Researcher: The target is RNA polymerase sigma-70 factor, ECF subfamily, from Oceanospirillaceae. Its site mixes greasy helical surfaces with arginines and glutamates, so a binder has to cover the first while accommodating the second. Our minibinder has 88 residues.

Target sequence: MDYSIQALASNRLHAEYFSESDLELITRVRSGNSAAFEPIMRRYNQRLFRLSRSLCKNDSDAMDILQDSYVVAYEKLAQFSGPDGFVGWLSRIVRNEALMRIRRNKLVDICSIQDHEPLSLNKEGPSEILAQGQLTTIIEQAIDQLPDGYASVFVMRGVQQLTTQETAISLDLEIDVVKKRYSRAKKKLRQQLELHIQAAGLDVFEFAGEHCDAVVSNVLARINQR

Starting design: SLRRLLRDILFRNFPALKENREEYAAQIAGNPKLFVLFEELRREFIAAVARVMERAGGRELDEEDYYALQDEVNRFGMSLMFLLNIYS

Folding the sequences together gives this model.
């Protein structure tokens, strides 16, 4: 029996990993503890998956891009020193891997001799979302439906909390382009979210008089206690 | 405690929520659409956490449980930042 695996699976040790800063985890990985890379990936999976999905057409490609990006990040972890912070560094790796994959696929398509039947996507309403009733899923799908170049700006600015400058550097865009795309993405997303809410039957305007800011403040205070 | 763990994960991964928590609480309270959406998001999050805790069945949380909780906190935090950003 491998007792080192059991010691690493201790609930106390796992709780301490979740409390550690990025720098603490990176230091452990740089010191030869490759197991410390798993908490890094667990911390960033949701945000980086959303970014990779914004750069490609389907979930399977987004998973592959994210996996390849983590391997690259692990191999290059010693090079991270950045003033932009760790999430910005990871996001640039994800973007670069996505772009390389797109370029490689275009070369393969040019070399293809045989036509293959493309699958058509049917227009769909929000029927599966209505059946599940999950706002989180509606939000994720709205981001994924943004036009190319807008989704990645919104994910970096609004989801990953990168600054306008960090986003511009990471996407190789002018600052004014980032600001414009972010503003337009917010308007589009609000419109799409409100359409999905109407389709789900949520009644937003009748709620204001029965539920007050004290309820909201209480919930935030409960999760905000130190 | 579980509440403290979830909060610590949320604020580490979404520091704007910690830094601006009073401003954001006021925005939620002052916008009826945002308030209803936040309440629905909160309900979904509590249900997701409850499912992890039911799976644990009273035992000490293991590695899989901690990662599942972090995943749910990250989905909640992303969705909350989304709502706060698009209604700002």
């Amino acid at each position: 029996m491998d007792y080192s695996i059991q010691a690493l699976a201790s609930n106390r040790l796992h709780a301490e990993y979740f409390s550690e800063s990025d720098l603490e985890l990176i230091t452990r990985v740089r010191s030869g503890n490759s197991a410390a890379f798993e908490p890094i990936m667990r911390r960033y999976n949701q945000r980086l998956f959303r970014l990779s999905r914004s750069l490609c057409k389907n979930d399977s490609d987004a998973m592959d891009i994210l996996q390849d990006s983590y391997v690259v990040a692990y191999e290059k972890l010693a090079q991270f020193s950045g003033p932009d912070g760790f999430v910005g560094w990871l996001s640039r790796i994800v973007r670069n891997e996505a772009l390389m994959r797109i370029r490689r696929n275009k070369l393969v398509d040019i070399c293809s001799i045989q036509d293959h039947e493309p699958l058509s996507l049917n227009k769909e309403g929000p029927s599966e979302i209505l059946a599940q009733g999950q706002l989180t899923t509606i939000i994720e799908q709205a981001i994924d439906q943004l036009p190319d170049g807008y989704a990645s700006v919104f994910v970096m600015r609004g989801v990953q909390q990168l600054t306008t400058q960090e986003t511009a550097i990471s996407l190789d865009l002018e600052i004014d382009v980032v600001k414009k795309r972010y503003s337009r993405a917010k308007k589009k997303l609000r419109q799409q979210l409100e359409l999905h809410i109407q389709a789900a039957g949520l009644d937003v305007f009748e709620f204001a008089g029965e539920h007050c800011d004290a309820v909201v403040s209480n919930v935030l205070a409960r999760i905000n206690q130190r | 405690s579980l509440r403290r763990l979830l909060r610590d994960i949320l604020f580490r991964n979404f520091p704007a929520l910690k830094e601006n928590r009073e401003e954001y609480a006021a925005q939620i309270a002052g916008n009826p659409k945002l308030f209803v959406l936040f309440e629905e998001l909160r309900r979904e999050f509590i249900a997701a956490v409850a499912r992890v805790m039911e799976r644990a069945g009273g035992r000490e949380l293991d590695e899989e449980d901690y990662y599942a909780l972090q995943d749910e906190v990250n989905r909640f935090g992303m969705s909350l930042m989304f709502l706060l950003n698009i209604y700002s």

Modeller: Every structure and outcome here is computed by a prediction model, and none is a laboratory measurement. Each mutant is built on the running best and compared with it.

Researcher: What about F82Y? F82, on the binder's fourth helix, lies against target I139, I143, F154 and L189.

Modeller: Computed binding goes up, and this mutant becomes the running best. Y82 keeps target I139, I143 and F154 and trades L189 for V159. The ring probably preserves the hydrophobic fit, but the hydroxyl shows no hydrogen bond, so the contacts only partly explain the gain.

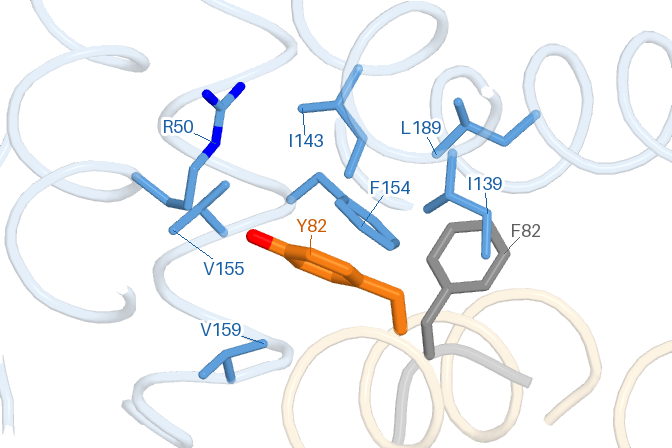
F82Y near target I139, I143, F154 and V159, with the old side chain gray, the new one orange and target residues blue. Throughout, dashed lines are the polar contacts of just the one model drawn; a bond that most other predictions lack is treated as absent in the text.

Researcher: And Y82K, replacing the ring that now meets target I139, I143, F154 and V159?

Modeller: Predicted affinity is far lower, and no reliable binding arrangement emerges. Lysine would put a charge among nonpolar side chains, likely at a heavy cost in lost hydration.

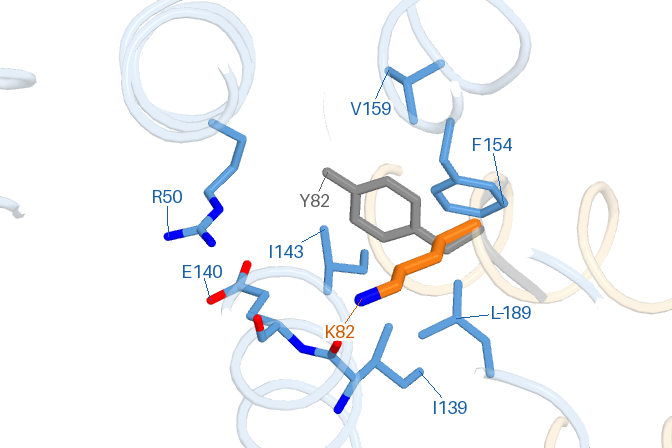
Y82K laid onto the earlier pose, near target I139, I143, F154 and V159.

Researcher: How does E44L/Y67F/D71E fare? E44, in the third helix, touches target Q134 and hydrogen-bonds to the L135 backbone. In the fourth, Y67 rests on target F18 and R42, and D71's backbone bonds to target Q46.

Modeller: It scores below the running best. L44 only grazes target G133, F67 keeps its neighbours and adds E38, and E71 turns to target A208 and G209. Leucine cannot make glutamate's hydrogen bond, which may matter, but the substitutions cannot be separated.

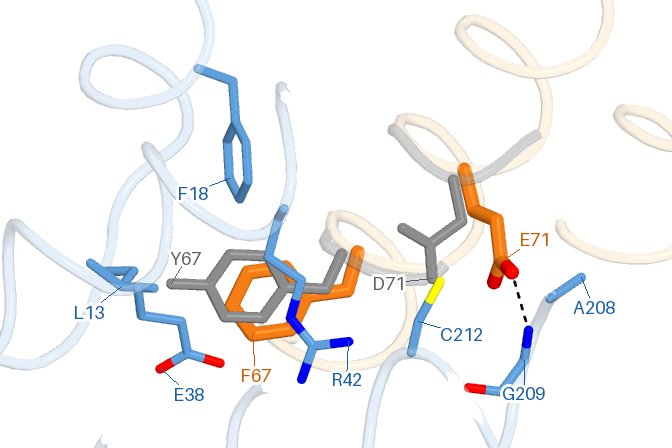
Y67F and D71E with target F18, E38, R42, A208 and G209.

Researcher: Take N13M/A16F/Y87Q. N13, in the first helix, touches target R43 and bonds to R47 through its own backbone. A16 brushes target Q161, and Y87 leans on target R190.

Modeller: This is predicted to weaken binding sharply, leaving no dependable pose. Added bulk at 16 or the missing ring at 87 could be responsible, as could the methionine.

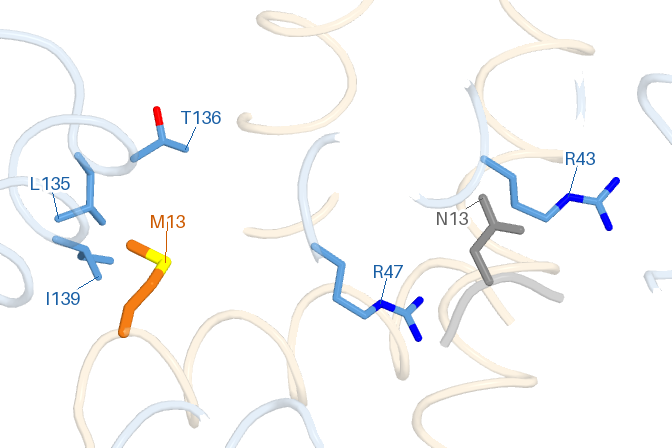
N13M laid onto the earlier pose, beside target R43 and R47.

Researcher: What does I86W do? I86 nestles among target F154, L189, R190 and L193, with its backbone bonded to R190.

Modeller: Computed binding drops steeply, and the binder cannot be placed with confidence. Tryptophan is hydrophobic, but its broad, rigid ring is probably the wrong size and shape for this pocket.

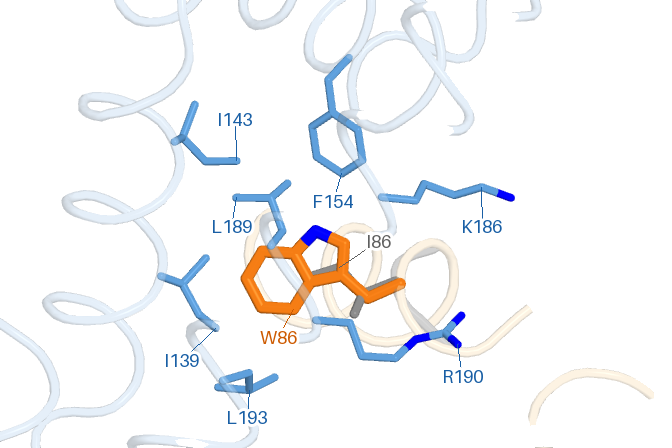
I86W among target F154, L189, R190 and L193.

Researcher: And its neighbour, with N85E? N85 touches target F154 and G158 and hydrogen-bonds to Y182.

Modeller: The substitution is predicted to be tolerated, scoring about level, so N85 stays. E85 keeps those contacts and also rests against target Y182. Either side chain can accept a hydrogen bond from the tyrosine, which may explain the tie.

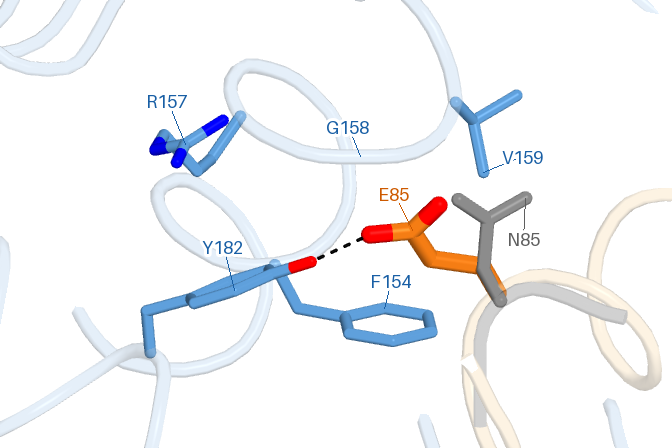
N85E with target F154, G158 and Y182.

Researcher: Consider E40R/E44M/Y82I. E40 touches target L135 and hydrogen-bonds to H196, E44 bonds to the target's L135 backbone, and Y82 occupies the hydrophobic patch.

Modeller: The mutant scores far below the running best. R40 loses target H196, and M44 stays near Q134 and L135 without the hydrogen bond. I82 touches the same residues as tyrosine did. The lost polar anchors are plausible causes, though a smaller residue at 82 may contribute.

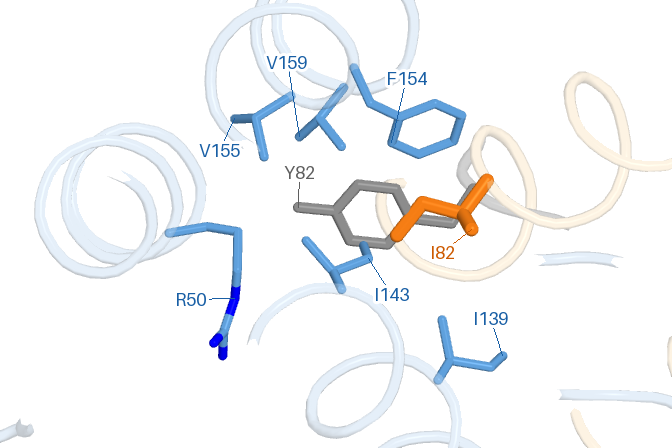
Y82I with target I139, I143, F154 and V159.

Researcher: What about I86E, where isoleucine meets target F154, L189, L193 and R190?

Modeller: It is predicted to be severely damaging. The pose shifts, and E86 forms a salt bridge with target R190 while leaving F154, L189 and L193. Apparently the ion pair cannot repay the lost hydrophobic packing.

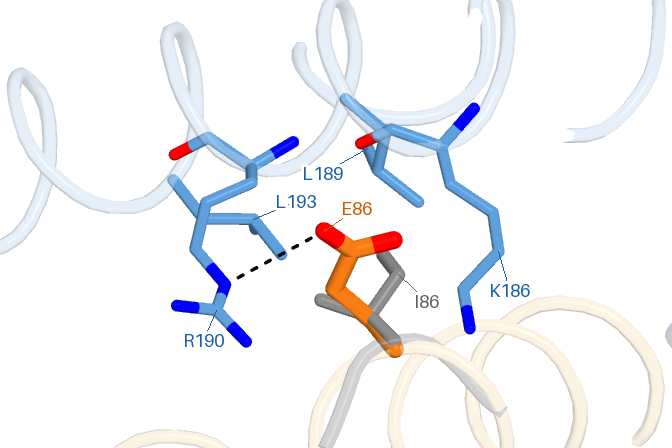
I86E with target K186, L189, R190 and L193, the old binder laid onto the new pose.

Researcher: K33E reverses a charge in the third helix. K33 forms a salt bridge with target E194 and touches I197 and V204. What happens?

Modeller: Predicted affinity hardly moves, and K33 is retained. E33 still touches target I197 and V204, despite sitting near the like-charged E194. The salt bridge seems to add little, perhaps because water screens it.

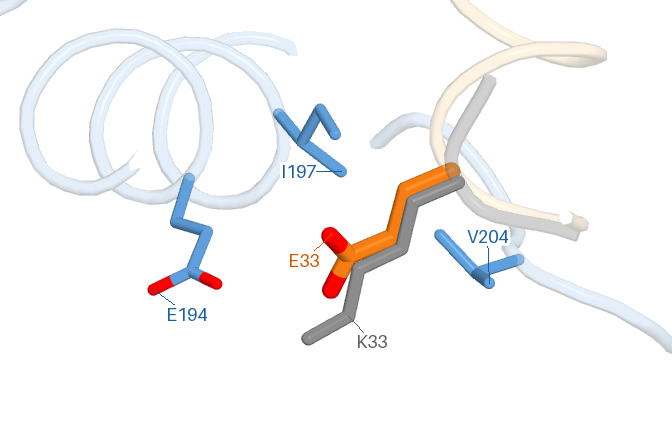
K33E with target E194, I197 and V204.

Researcher: And P32V? P32, early in that helix, contacts target V204 and E206.

Modeller: Computed binding goes down. V32 keeps target V204 and loses E206, while binder V36 loses target I197. Branched valine may sit awkwardly at the start of the helix, but the contacts do not settle the cause.

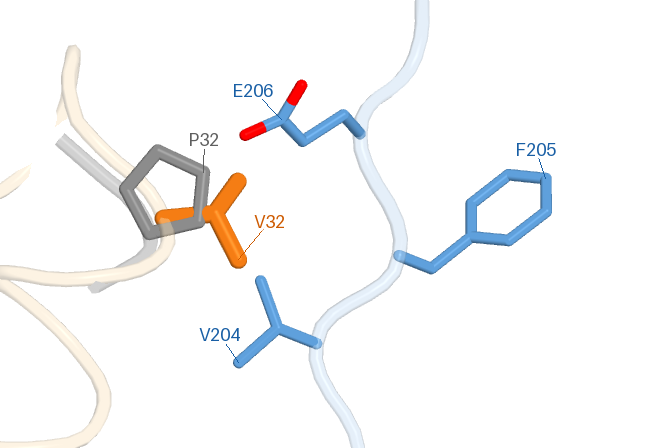
P32V beside target V204, F205 and E206.

Researcher: How about K33N, making the partner of target E194 short and neutral?

Modeller: It scores about the same as the running best, which stands. N33 hydrogen-bonds to target E194 and touches I197. With positive, negative and neutral residues all comparable, charge here appears unimportant.

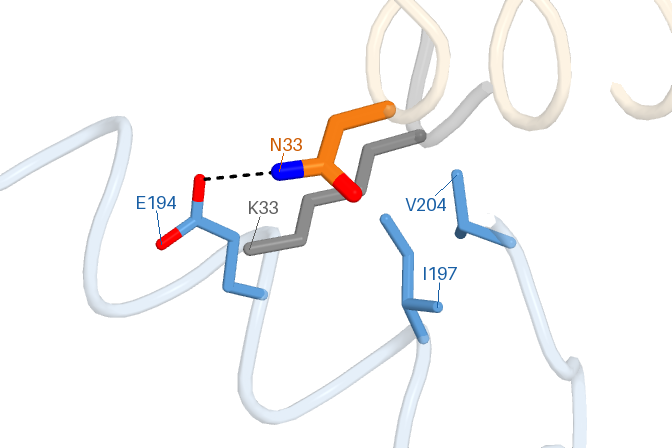
K33N with target E194, I197 and V204.

Researcher: What of N13Q/Y24N/P32A? N13 meets target R43 and R47, Y24 skims target Q161, and P32 touches target V204 and E206.

Modeller: Computed binding is essentially unchanged, so none is adopted. Q13 keeps its partners and adds a hydrogen bond to the target's R43 backbone, while N24 and A32 make no lasting contact. Unless the effects cancel, proline's contacts are dispensable, which suggests that valine's drawback is its shape.

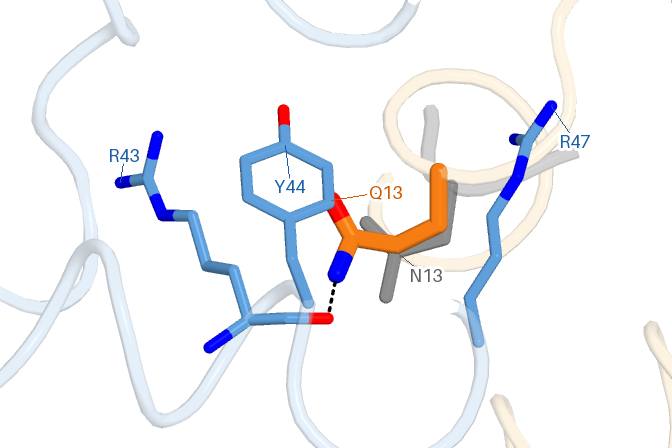
N13Q with target R43, Y44 and R47.

Researcher: And L83R? L83 lies against target I139.

Modeller: Predicted affinity falls a long way, and no trustworthy complex forms. Arginine would bring a large charged group toward target L135, I139 and L193, a surface probably unable to accommodate it.

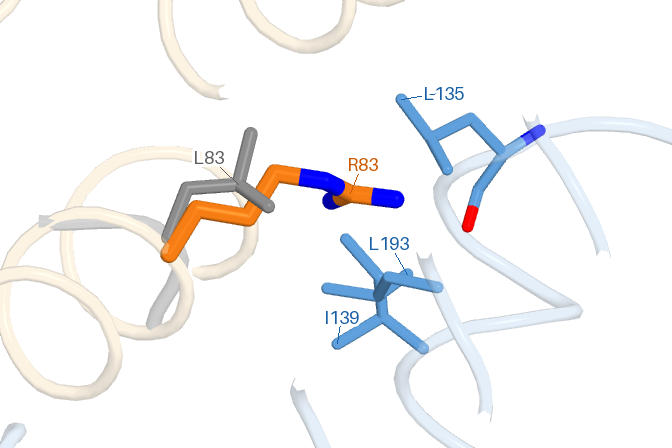
L83R laid onto the earlier pose, near target L135, I139 and L193.

Researcher: How does E40M/L83M/N85T compare? E40 bonds to target H196, L83 touches target I139, and N85 bonds to target Y182.

Modeller: It is predicted to weaken binding. M83 keeps target I139, but M40 loses H196, and T85 touches Y182 without a hydrogen bond. Those missing bonds are a reasonable suspicion, although no substitution is isolated.

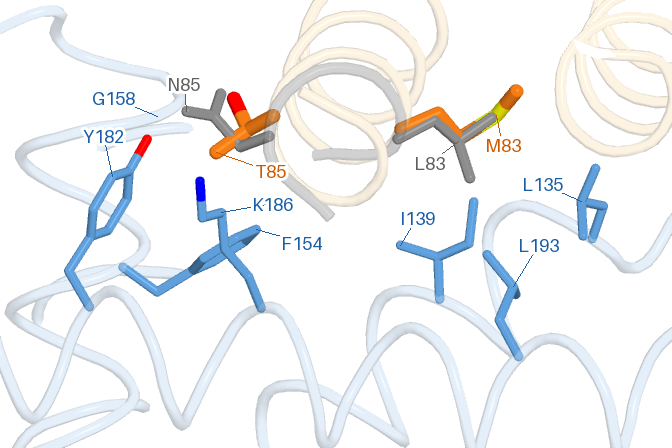
N85T and L83M with target I139, F154, G158 and Y182.

Researcher: What about Q70R/S79F/Y87R? Q70 lightly touches target R42 and R43, S79 is just within reach of target T136 and I139, and Y87 rests on target R190.

Modeller: Computed binding plunges, and the pose becomes uncertain. Both new arginines would face target arginines, and phenylalanine may crowd the space at 79. Repulsion, crowding or both could be at work.

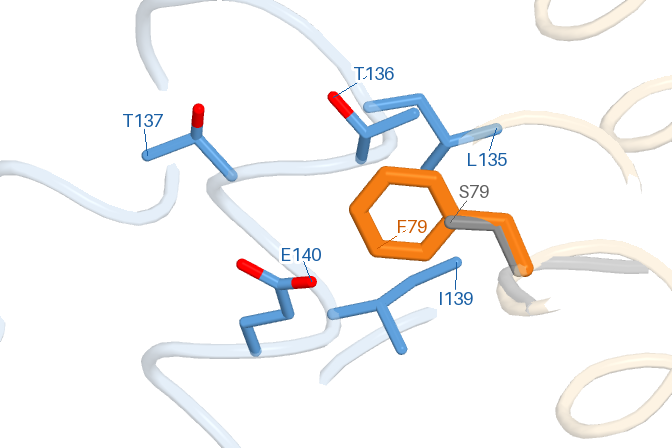
S79F laid onto the earlier pose, near target T136, I139 and E140.

Researcher: Take R3E/L41N/N85S. R3 has no persistent target contact, L41 grazes target L135 and T136, and N85 touches target F154 and G158 while bonding to Y182.

Modeller: The combination is predicted to be advantageous and becomes the running best. E3 stays clear of the target, N41 settles against target L135, and S85 keeps asparagine's contacts, including the hydrogen bond. Binder S79 now bonds to target T136, and Y82 to target E140. The smaller serine may let the helix seat better, but credit belongs to the whole set.

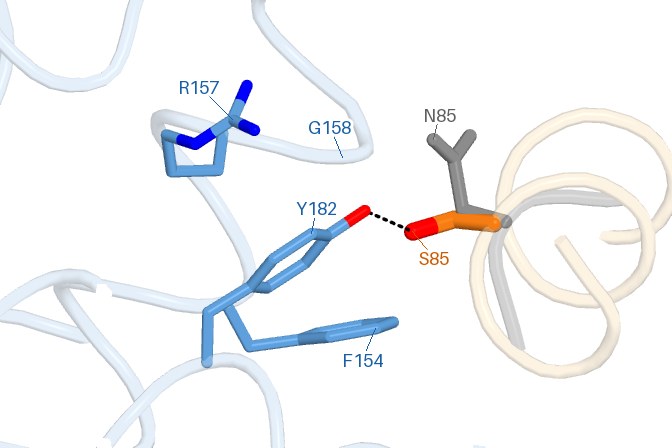
N85S with target F154, G158 and Y182.

Researcher: And R12Q/Y82Q/S85A? R12 bonds to the target's F18 backbone and sits by the like-charged R43. Y82 covers target I139, I143 and V159 and bonds to E140, while S85 bonds to target Y182.

Modeller: Predicted affinity is lower. Q12 keeps its backbone bond without the charge repulsion. Q82 still bonds to target E140 but loses V159, and A85 cannot bond to Y182. Losing the ring or the serine hydroxyl may outweigh any relief at 12.

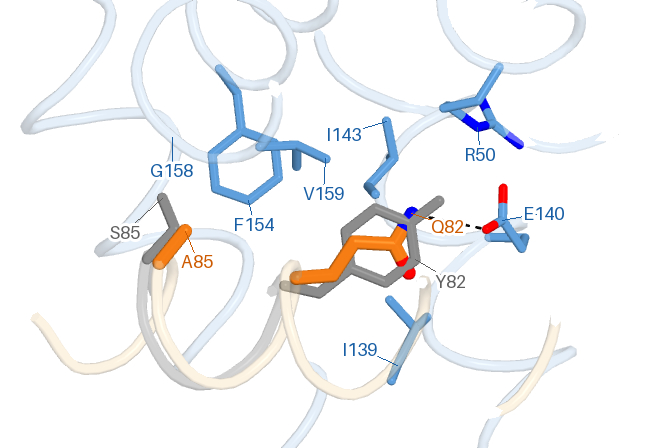
Y82Q and S85A with target I139, E140, I143, F154 and G158.

Researcher: What does R12K/M81L/I86F give? R12 meets target F18 and R43, M81 touches target Q161, and I86 sits among target F154, L189, R190 and L193.

Modeller: It scores far below the running best. K12 switches its bond to the target's S19 backbone, and L81 loses contact. F86 reaches target I139 and I143, while binder Y82 loses target E140. The new ring may intrude on the tyrosine's space, which would fit the tryptophan result, though the other substitutions could contribute.

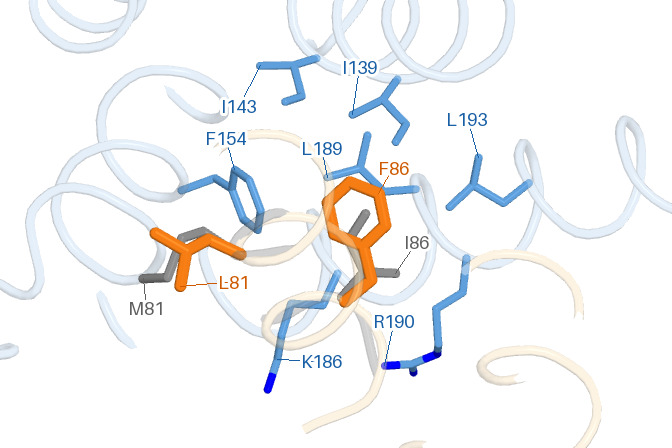
I86F and M81L with target I139, I143, F154, L189 and L193.

Researcher: Which design comes out best overall?

Modeller: The one carrying R3E/L41N/F82Y/N85S. Its predicted binding is far stronger than the starting design's, and its interface is modelled with confidence.

Final design: SLERLLRDILFRNFPALKENREEYAAQIAGNPKLFVLFEENRREFIAAVARVMERAGGRELDEEDYYALQDEVNRFGMSLMYLLSIYS

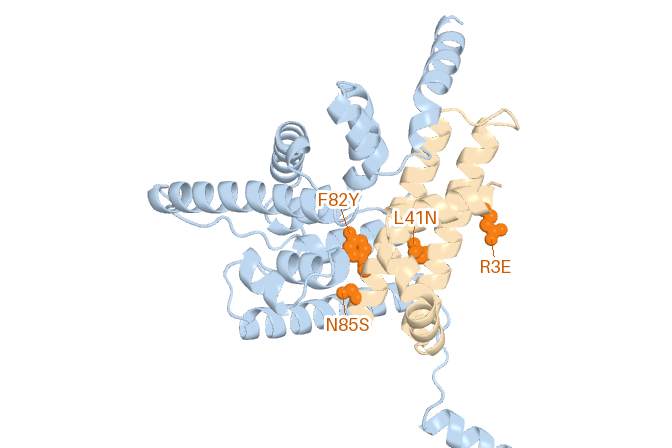
The final complex, with the target pale blue, the binder pale orange and the side chains that differ from the start as orange spheres.

Researcher: So what does this target want from a binder?

Modeller: The predictions favor a hydrophobic core at the end of the binder's fourth helix. Tyrosine suits 82, covering target I139, I143 and V159 with its hydroxyl available to E140. Isoleucine suits 86, against target F154, L189 and L193, and a nonpolar residue such as leucine suits 83. They disfavor lysine at 82, arginine at 83, and glutamate or a bulky ring at 86.

Around that core, they favor polar partners: serine or another residue able to bond to target Y182 at 85, a small serine at 79 for target T136, and glutamates at 40 and 44 for target H196 and the L135 backbone. Tyrosine at 87, against target R190, also looks worth keeping. Apart from the tolerance for glutamate at 85, these preferences rest on combined substitutions and are less certain. Position 33 accepts either charge or none, while valine is best avoided at 32. Above all, the predictions favor preserving the core's fit over trading it for a salt bridge.